# Lecture Notes: Designing a Helical Binder against a Carrier Protein

The most distinctive residue of this site is a serine, the last residue of a Gly-Gly-Gln-Ser stretch where a loop runs into a helix. The target is a phosphopantetheine-binding protein from Actinomycetes, and in proteins of this family that serine typically carries the phosphopantetheine arm. Around it lie phenylalanines, small aliphatic residues and several acids, so a binder meets both greasy and charged surface.

Target sequence: MTVGRLSSDSATALPDTVREIWNDVLGVTGASSQTFFELGGQSISAVRITARVEEELGVEVGLGDLFEDPDLDAFVAIVSRAADARGTRTTDR

Starting binder sequence: SSSAASLSFEEADDLIEILNDRAEEVERELEEAKARGASSEEIERLRVALKNVKSNIILFRYLREMARSGPASRIRISAVDPEEFEEEYRALV

Folding the sequences together gives this model.
């Protein structure tokens, strides 16, 4: 670990974990700016992605978040915001 | 704990609405790209996205119909084998 002290382990590893899940489920082998549906995303792919995100990161995201057809960077941002809201539930009004 | 693969009929209808809205948006983007003489690569990306959005709409309509015909009051996505079902469903699109 080359970064400074961590206040939350999943927060510092989160983007890398989300990218690994996305690439694995959607079959991406390199850098890509394609969206979920451009990459052949299906409802089952969305179920697999959201289930793994919850299992590995403890972050709940919905199928609708993928059906809005994000690219990877947008999806990382969606998961990051959901992770922040989980940790600060009462402050995102 | 709720599963993303287990939806009420209302939740499934909300997702179908998201997908329909996205399909309309991609259709509009595709027509605009054609009108401005966009590259064949951009046009093909948009065609792929549109096809995938529409196949997901068909899948959710199918799952709703199957659940409505049985005793279940919920829709279960994870009960479908994605590899076998995806090929058959793609033939309908």
């Amino acid at each position: 670990m080359t970064v400074g002290r961590l206040s939350s382990d999943s927060a510092t590893a989160l983007p890398d974990t989300v990218r690994e899940i996305w690439n694995d489920v959607l079959g991406v082998t390199g850098a890509s700016s394609q969206t979920f549906f451009e990459l052949g995303g299906q409802s089952i792919s969305a179920v697999r992605i959201t289930a793994r995100v919850e299992e590995e990161l403890g972050v709940e995201v919905g199928l609708g978040d993928l059906f809005e057809d994000p690219d990877l960077d947008a999806f990382v941002a969606i998961v990051s915001r959901a992770a922040d809201a989980r940790g600060t539930r009462t402050t995102d009004r | 704990s709720s599963s993303a693969a287990s939806l009420s009929f209302e939740e499934a209808d909300d997702l179908i609405e998201i997908l329909n809205d996205r399909a309309e948006e991609v259709e509009r983007e595709l027509e605009e790209a054609k009108a401005r003489g966009a590259s064949s690569e951009e046009i093909e990306r948009l065609r792929v996205a549109l096809k995938n959005v529409k196949s997901n709409i068909i899948l959710f309509r199918y799952l709703r119909e199957m659940a409505r015909s049985g005793p279940a009051s919920r829709i279960r996505i994870s009960a479908v084998d994605p590899e076998e079902f995806e090929e058959e469903y793609r033939a309908l699109v």

The serine is the target's Ser43. Nearby are the target's Phe37 and Glu38 on one side, and Leu63, Phe67, Glu68 and Asp69 on the other. The binder is a minibinder of 93 residues. Its first helix set Leu15, Ile18 and Leu19 against the target's Leu63 and Phe67 region, with Arg22 paired to Asp69. Its second helix ran past Phe37 and Ser43, and a later loop placed Ile77 on Val47.

Nothing here was measured: the structures are computed, and the changes in binding reflect how a structure prediction model rated each variant's interface.

## Candidate 1: asparagine 20 to serine, asparagine 56 to threonine

Think of asparagine 20 to serine with asparagine 56 to threonine as a predicted upgrade to binding, a plain one. Residue 20, on the binder's first helix, had no steady target contact before or after. On the second helix, Asn56 had rested on the target's Gln42 and hydrogen-bonded to the backbone of Ser43; Thr56 gave that up and leaned on Phe67 instead. Threonine's methyl group may suit an aromatic neighbor better than an amide does, though the pair was not separated. This became the best design so far.

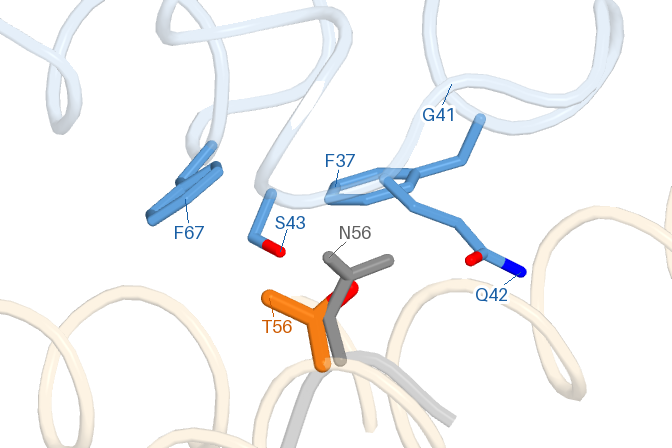
Close-up of asparagine 56 to threonine, with the old side chain gray, the new one orange, and the target's Phe37, Gly41, Gln42, Ser43 and Phe67 blue. Here and below, any dashes link polar atoms that lie close in one sampled model; the text follows the consensus of the predictions, so the two can differ.

## Candidate 2: leucine 15 to methionine, isoleucine 18 to asparagine, valine 48 to arginine

If this binder is edited by leucine 15 to methionine, isoleucine 18 to asparagine and valine 48 to arginine, it is predicted to bind the target far less strongly. Leu15 had covered the target's Leu63 and Phe67, Ile18 had covered Phe67 and Glu68, and Val48 had only grazed Phe37 and Glu38. With all three replaced, the model could no longer place the binder with confidence. Putting polar asparagine against Phe67 probably hurt, but the three were tested only together. The best design so far was unchanged.

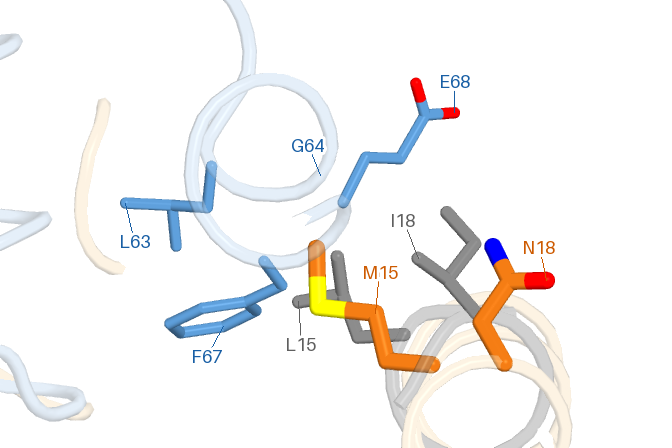
Close-up of leucine 15 to methionine and isoleucine 18 to asparagine, with the target's Leu63, Gly64, Phe67 and Glu68.

## Candidate 3: leucine 7 to isoleucine, asparagine 52 to tyrosine, phenylalanine 60 to histidine

Versus the best design so far, the variant with leucine 7 to isoleucine, asparagine 52 to tyrosine and phenylalanine 60 to histidine is probably the weaker binder, by a wide predicted margin. Asn52, mid-helix, had hydrogen-bonded to the backbone of the target's Phe37 and to Gln42, while touching Phe37, Gly40 and Gln42. Tyr52 kept only Gly40. His60 stayed on Phe67 and added a hydrogen bond to Ser43, while Ile7 lost a faint touch on Leu63. The bulkier tyrosine could not replace what the amide had provided, a likely part of the loss. The earlier design stayed in front.

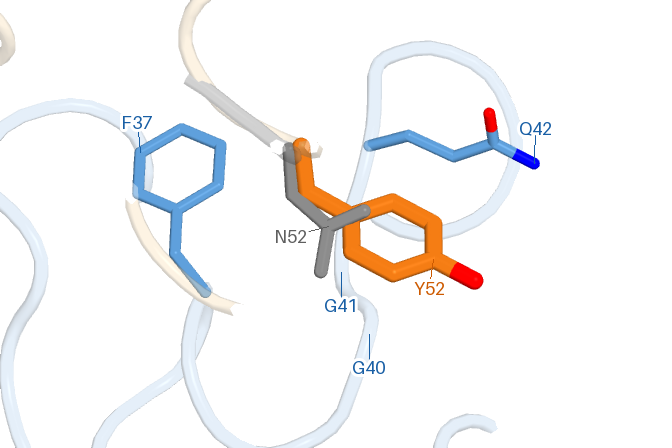
Close-up of asparagine 52 to tyrosine, with the target's Phe37, Gly40, Gly41 and Gln42.

## Candidate 4: leucine 46 to methionine, valine 53 to tyrosine

Owing to leucine 46 to methionine and valine 53 to tyrosine, the complex was predicted to weaken greatly. Val53, on the second helix, had sat against the target's Phe37; Leu46 had barely reached Glu38. After the change no dependable arrangement of the two chains remained. Tyrosine is much larger than valine, so crowding at Phe37 is a reasonable suspicion, though Met46 was never tested apart from it. The replacements were set aside.

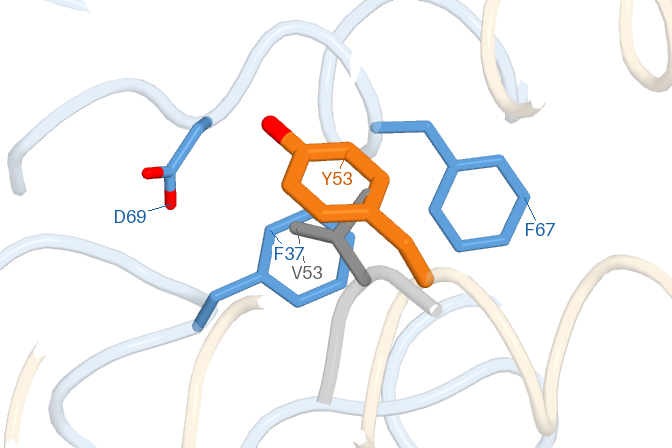
Close-up of valine 53 to tyrosine, with the target's Phe37, Phe67 and Asp69.

## Candidate 5: threonine 56 to asparagine, isoleucine 77 to leucine, valine 80 to phenylalanine

The interaction made by the variant with threonine 56 to asparagine, isoleucine 77 to leucine and valine 80 to phenylalanine was predicted to lose much strength against the best design so far. Asn56 returned to the target's Gln42 and the backbone of Ser43, leaving Phe67. Leu77 still covered Val47, Phe80 touched Ile44 as lightly as valine had, and the binder's Pro82 gained a contact with Ile44. The contacts alone do not explain so large a drop, since little was visibly lost except the threonine's place on Phe67. The best design so far kept Thr56.

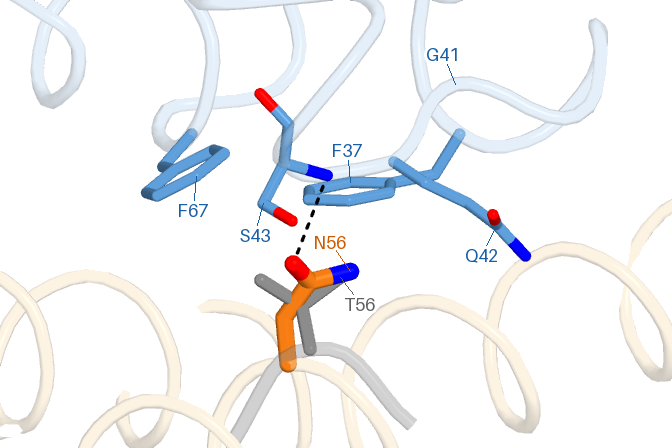
Close-up of threonine 56 to asparagine, with the target's Phe37, Gly41, Gln42, Ser43 and Phe67.

## Candidate 6: leucine 19 to glycine, asparagine 52 to glutamate, phenylalanine 60 to methionine

Introduced into this binder, leucine 19 to glycine, asparagine 52 to glutamate and phenylalanine 60 to methionine together were a severe predicted setback for binding. Leu19 had bridged the target's Phe37 and Phe67, Asn52 had held its hydrogen bonds to Gln42 and the backbone of Phe37, and Phe60 had lain on Phe67. None of these contacts could be relied on afterwards. Glycine has no side chain with which to fill the space between two phenylalanines, which probably contributed. The best design so far stood.

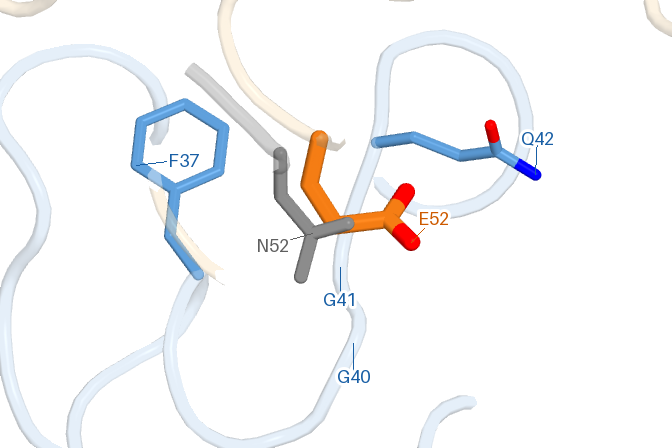
Close-up of asparagine 52 to glutamate, with the target's Phe37, Gly40, Gly41 and Gln42.

## Candidate 7: isoleucine 18 to leucine, valine 53 to isoleucine, glutamate 84 to aspartate

Think of isoleucine 18 to leucine, valine 53 to isoleucine and glutamate 84 to aspartate as a neutral edit for binding, as far as the prediction could tell. Leu18 kept the target's Phe67 and Glu68 and added Gly64. Ile53 stayed on Phe37 as valine had, and residue 84 met nothing steady in either form. Each replacement preserved the character of the original side chain, which probably explains the small effect. With no clear gain, the set was not carried forward.

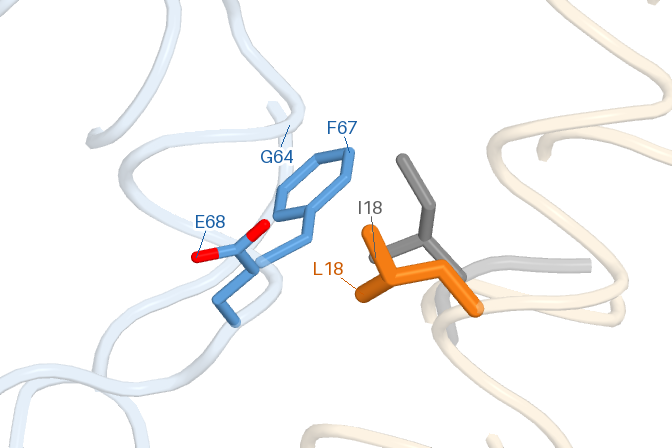
Close-up of isoleucine 18 to leucine, with the target's Gly64, Phe67 and Glu68.

## Candidate 8: alanine 49 to tyrosine, phenylalanine 60 to tyrosine, valine 80 to tyrosine

If this binder is edited by alanine 49 to tyrosine, phenylalanine 60 to tyrosine and valine 80 to tyrosine, it is predicted to bind far less strongly. Ala49 had fitted against the target's Phe37 and Glu38, Phe60 against Phe67, and Val80 had brushed Ile44. The model found no trustworthy placement for the triple variant. A large ring where alanine had sat close to the target may have forced the surfaces apart, but three tyrosines arrived at once. The best design so far was retained.

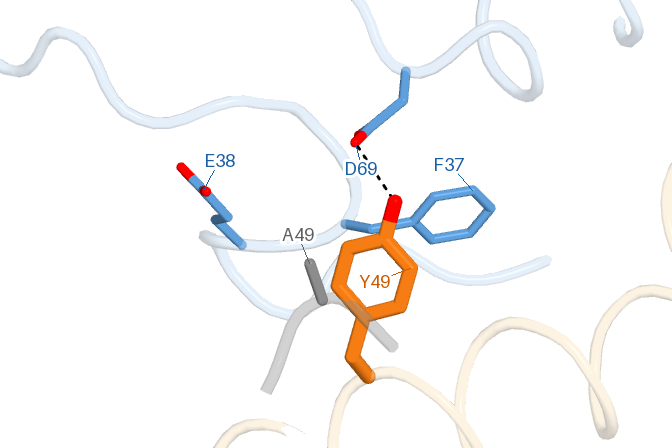
Close-up of alanine 49 to tyrosine, with the target's Phe37, Glu38 and Asp69.

## Candidate 9: asparagine 52 to arginine

Versus the best design so far, the asparagine 52 to arginine variant is probably the weaker binder, and the predicted drop was large. This replacement came alone, so the loss belongs to it. Asn52 had hydrogen-bonded to the target's Gln42 and to the backbone of Phe37; with Arg52, no reliable docking was found. Arginine is longer and charged, and it seems unable to stand in for the compact, neutral amide. Asn52 remained.

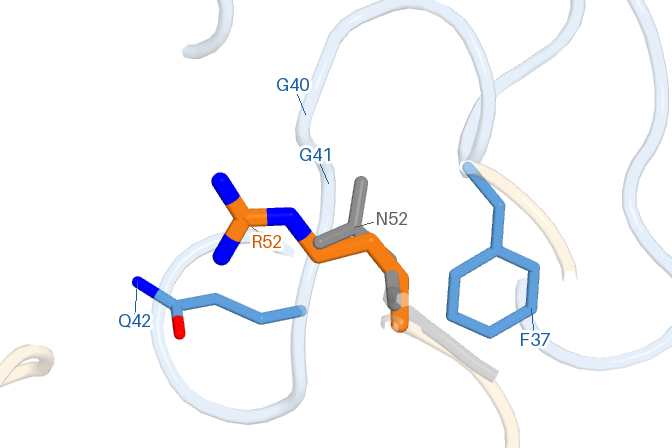
Close-up of asparagine 52 to arginine, with the target's Phe37, Gly40, Gly41 and Gln42.

## Candidate 10: alanine 49 to isoleucine, isoleucine 77 to serine

Owing to alanine 49 to isoleucine and isoleucine 77 to serine, the complex was predicted to weaken severely. Ile49 still met the target's Phe37 and Glu38. Ser77 no longer reached Val47, and the binder's Arg45 lost its contact with Gln34. Serine is small and polar, a poor partner for valine, so the loop contact is a plausible source of trouble; the bulk added at 49 may be another. The pair was dropped.

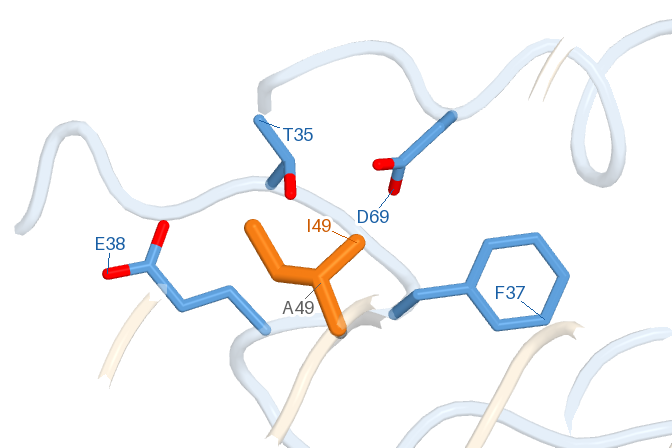
Close-up of alanine 49 to isoleucine, with the target's Thr35, Phe37, Glu38 and Asp69.

## Candidate 11: leucine 15 to lysine, leucine 19 to alanine, alanine 49 to lysine

The interaction made by the variant with leucine 15 to lysine, leucine 19 to alanine and alanine 49 to lysine was predicted to lose a great deal of strength against the best design so far. Leu15 and Leu19 had together covered the target's Leu63, Phe67 and Phe37, and Ala49 had touched Phe37 and Glu38. No confident complex survived the change. A charged lysine in place of leucine on a greasy patch is probably costly, and a nearby acid at 49 did not rescue the set. The leucines and Ala49 stayed.

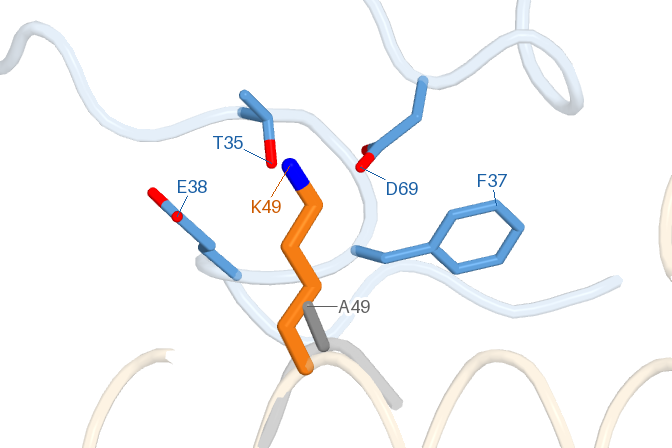
Close-up of alanine 49 to lysine, the variant laid onto the earlier design's pose, with the target's Thr35, Phe37, Glu38 and Asp69.

## Candidate 12: leucine 19 to asparagine, tyrosine 89 to leucine

Introduced into this binder, leucine 19 to asparagine with tyrosine 89 to leucine was a large predicted setback for binding. Leu19 had lain against the target's Phe37 and Phe67, whereas Tyr89, on the third helix, had no steady target contact. The complex then lost any well-defined form. A polar amide between two phenylalanines is the likelier cause, though the pair was never split. The best design so far did not change.

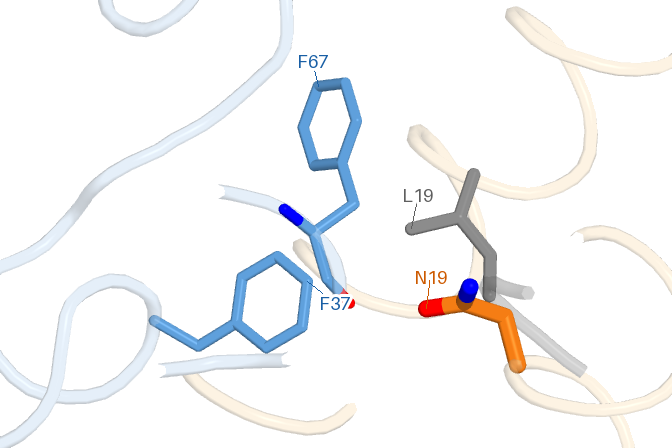
Close-up of leucine 19 to asparagine, with the target's Phe37 and Phe67.

## Candidate 13: leucine 19 to phenylalanine, arginine 22 to threonine, alanine 49 to tyrosine

Think of leucine 19 to phenylalanine, arginine 22 to threonine and alanine 49 to tyrosine as a heavy predicted downgrade to binding. Here the binder settled in a different pose. Phe19 moved to the target's Leu63, Tyr49 landed on Gly64, Phe67 and Glu68, and Thr22 met nothing steady where Arg22 had formed a salt bridge with Asp69. Threonine carries no charge to answer that aspartate, one probable cost among several. The earlier design was kept.

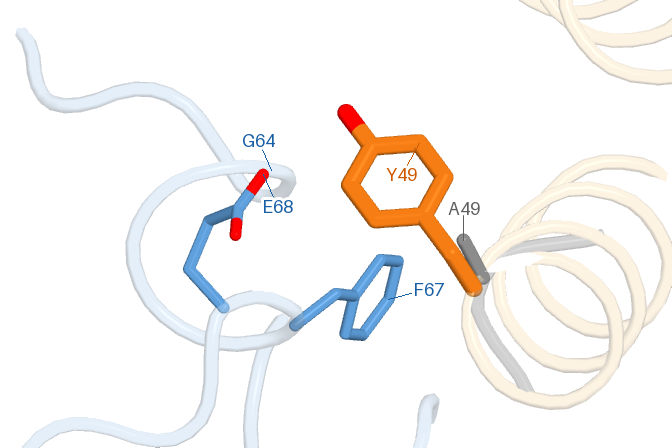
Close-up of alanine 49 to tyrosine, the old binder laid onto the new pose, with the target's Gly64, Phe67 and Glu68.

## Candidate 14: phenylalanine 60 to histidine

If this binder is edited by phenylalanine 60 to histidine, it is predicted to bind the target more strongly, a plain gain. The replacement stood alone, so the credit is its own. Both side chains rested on the target's Phe67, and the contacts do not show where the gain arose. Histidine keeps an aromatic ring but is more polar, which may suit a spot near Ser43. Candidate 3 had included the same replacement in the same background, so its failure probably came from its companions. His60 was carried forward.

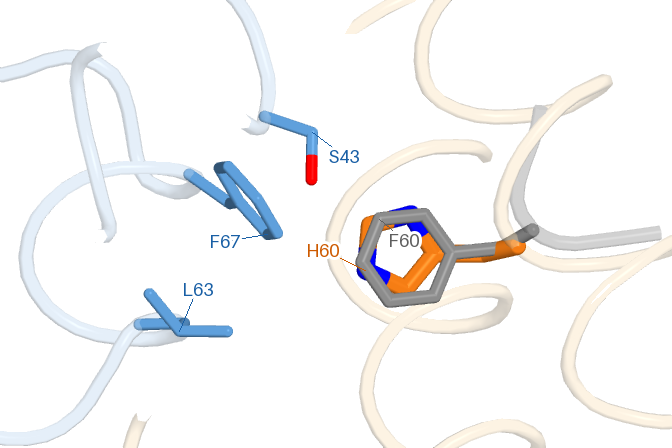
Close-up of phenylalanine 60 to histidine, with the target's Ser43, Leu63 and Phe67.

## Candidate 15: leucine 7 to tryptophan, leucine 15 to phenylalanine, arginine 22 to methionine

Versus the best design so far, the variant with leucine 7 to tryptophan, leucine 15 to phenylalanine and arginine 22 to methionine is probably the weaker binder, with a large predicted loss. Leu7 had only skimmed the target's Leu63, Leu15 had covered Leu63 and Phe67, and Arg22 had paired with Asp69. No firm pose was recovered. Methionine is uncharged and cannot form that salt bridge, a likely contributor beside two bulky aromatic replacements. All three were rejected.

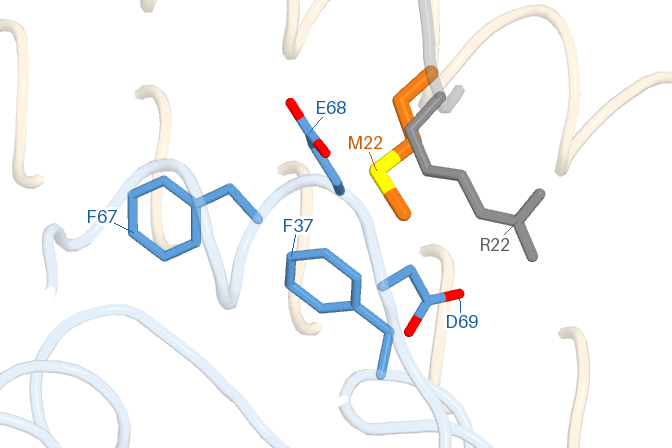
Close-up of arginine 22 to methionine, the variant laid onto the earlier design's pose, with the target's Phe37, Phe67, Glu68 and Asp69.

## Candidate 16: valine 48 to threonine, valine 53 to alanine, serine 55 to valine

Owing to valine 48 to threonine, valine 53 to alanine and serine 55 to valine, the complex was predicted to strengthen plainly. Thr48 still just grazed the target's Phe37 and Glu38, and Ala53 still sat on Phe37. Val55 made firmer contact with Gln42 than serine had. Elsewhere, Arg22 added Phe37 and Glu68, and His60 gained a hydrogen bond to Ser43. The smaller alanine may have let the helix settle closer, but the three were not separated. Together they became part of the best design so far.

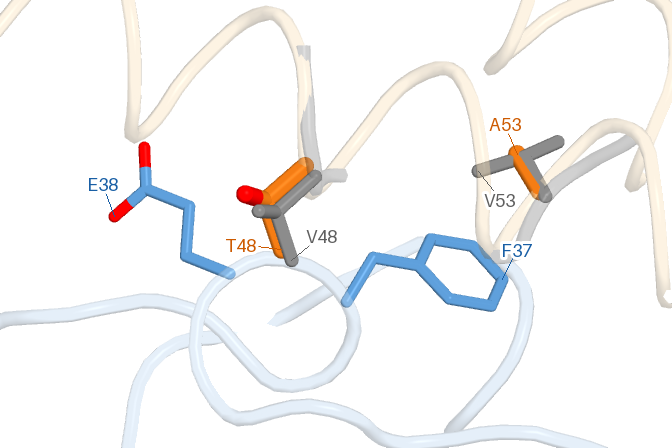
Close-up of valine 48 to threonine and valine 53 to alanine, with the target's Phe37 and Glu38.

## Candidate 17: leucine 15 to threonine, alanine 49 to lysine, glutamate 86 to glycine

The interaction made by the variant with leucine 15 to threonine, alanine 49 to lysine and glutamate 86 to glycine was predicted to lose great strength against the best design so far. Leu15 had covered the target's Leu63 and Phe67, Ala49 had touched Phe37 and Glu38, and Glu86, on the third helix, had hydrogen-bonded to Gln42. The confident interface disappeared. Threonine offers less greasy surface than leucine, and glycine cannot make a side-chain hydrogen bond; either could have contributed. The set was left behind.

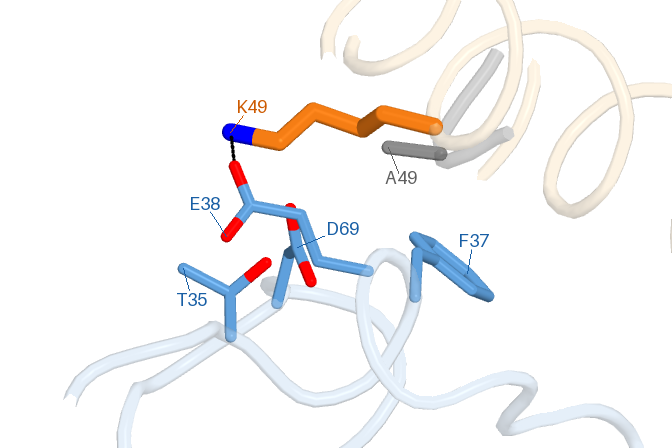
Close-up of alanine 49 to lysine, with the target's Thr35, Phe37, Glu38 and Asp69.

## Candidate 18: serine 2 to asparagine, leucine 7 to valine, leucine 59 to threonine

Introduced into this binder, serine 2 to asparagine, leucine 7 to valine and leucine 59 to threonine were together a plain predicted improvement for binding. Asn2 picked up a faint touch on the target's Ala51, and Val7 brushed Leu63 as leucine had. Thr59 eased off Ser43, while the binder's Ile77 came to rest on it. These shifts are small and do not clearly account for the gain, which cannot be assigned to any one replacement. All three were carried forward.

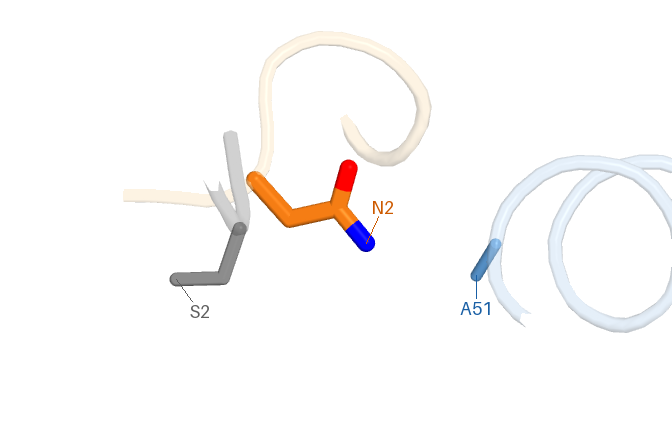
Close-up of serine 2 to asparagine, with the target's Ala51.

## Candidate 19: alanine 4 to methionine, arginine 22 to glutamate

Think of alanine 4 to methionine with arginine 22 to glutamate as a large predicted downgrade to binding. Ala4 had lightly touched the target's Val47, Thr50 and Leu63. Arg22 had contacted Phe37, Glu68 and Asp69, with a salt bridge to Asp69. Afterwards the model gave no dependable complex. Glutamate puts a negative charge beside two target acids, and that repulsion is the likeliest cause, though Met4 came with it. The best design so far was left as it stood.

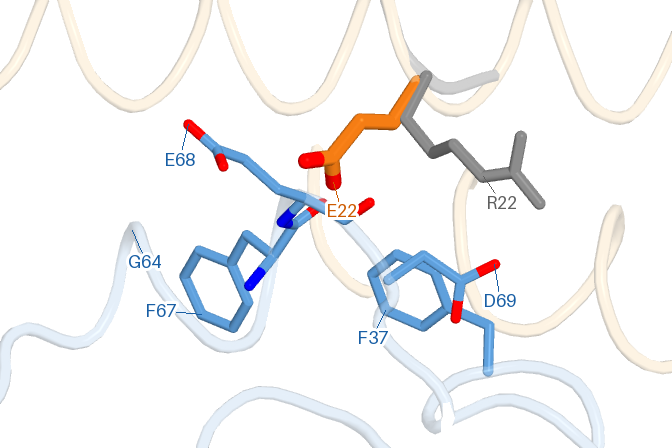
Close-up of arginine 22 to glutamate, the variant laid onto the earlier design's pose, with the target's Phe37, Gly64, Phe67, Glu68 and Asp69.

## The overall best design

The overall best was the design reached with candidate 18, which also carried the replacements kept from candidates 1, 14 and 16. It was predicted to bind far more strongly than the starting binder, through a confidently modelled interface.

Final binder sequence: SNSAASVSFEEADDLIEILSDRAEEVERELEEAKARGASSEEIERLRTALKNAKVTIITHRYLREMARSGPASRIRISAVDPEEFEEEYRALV

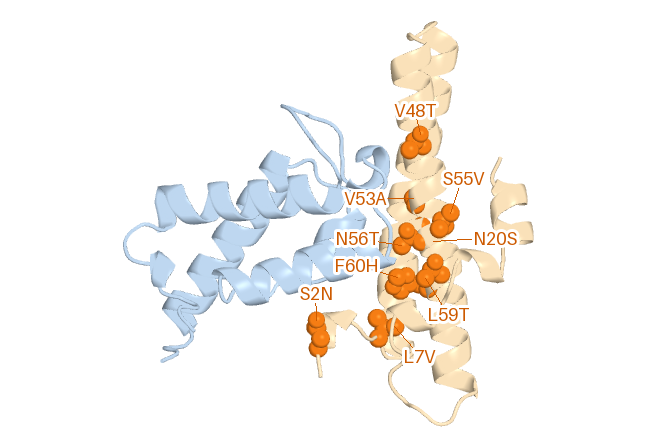
The whole final complex, with the target pale blue, the binder pale orange, and the side chains that differ from the start shown as orange spheres.

## What this target wants from a binder

The predictions favor a greasy first helix. Leucine at binder positions 15 and 19 covered the target's Leu63, Phe67 and Phe37, and every set that replaced either one fell sharply, although neither was tested alone. Position 18 accepted leucine or isoleucine on Phe67; asparagine appeared there only in a failed set.

At the end of that patch, the predictions favor arginine at 22, facing the target's Asp69 and Glu68. Sets with threonine, methionine or glutamate there all failed, and the case against a negative charge is the easiest to understand.

On the second helix, asparagine 52 has the firmest support as a residue to keep. Arginine failed there on its own, and tyrosine and glutamate failed in company. Alanine is favored at 49, where tyrosine, isoleucine and lysine appeared only in failing sets. Position 53, against Phe37, took valine, isoleucine or alanine, while tyrosine belonged to a failed pair. Histidine at 60 is supported by a test of its own; threonine at 56 and valine at 55 came with gains, but in company.

In the loop, isoleucine 77 on the target's Val47 and Ser43 is worth keeping, with the caution that leucine and serine were tried only in sets. In short, the predictions favor greasy side chains on the phenylalanines, a positive charge by the acids, a compact amide near Gln42, and little bulk where the second helix lies close to Phe37.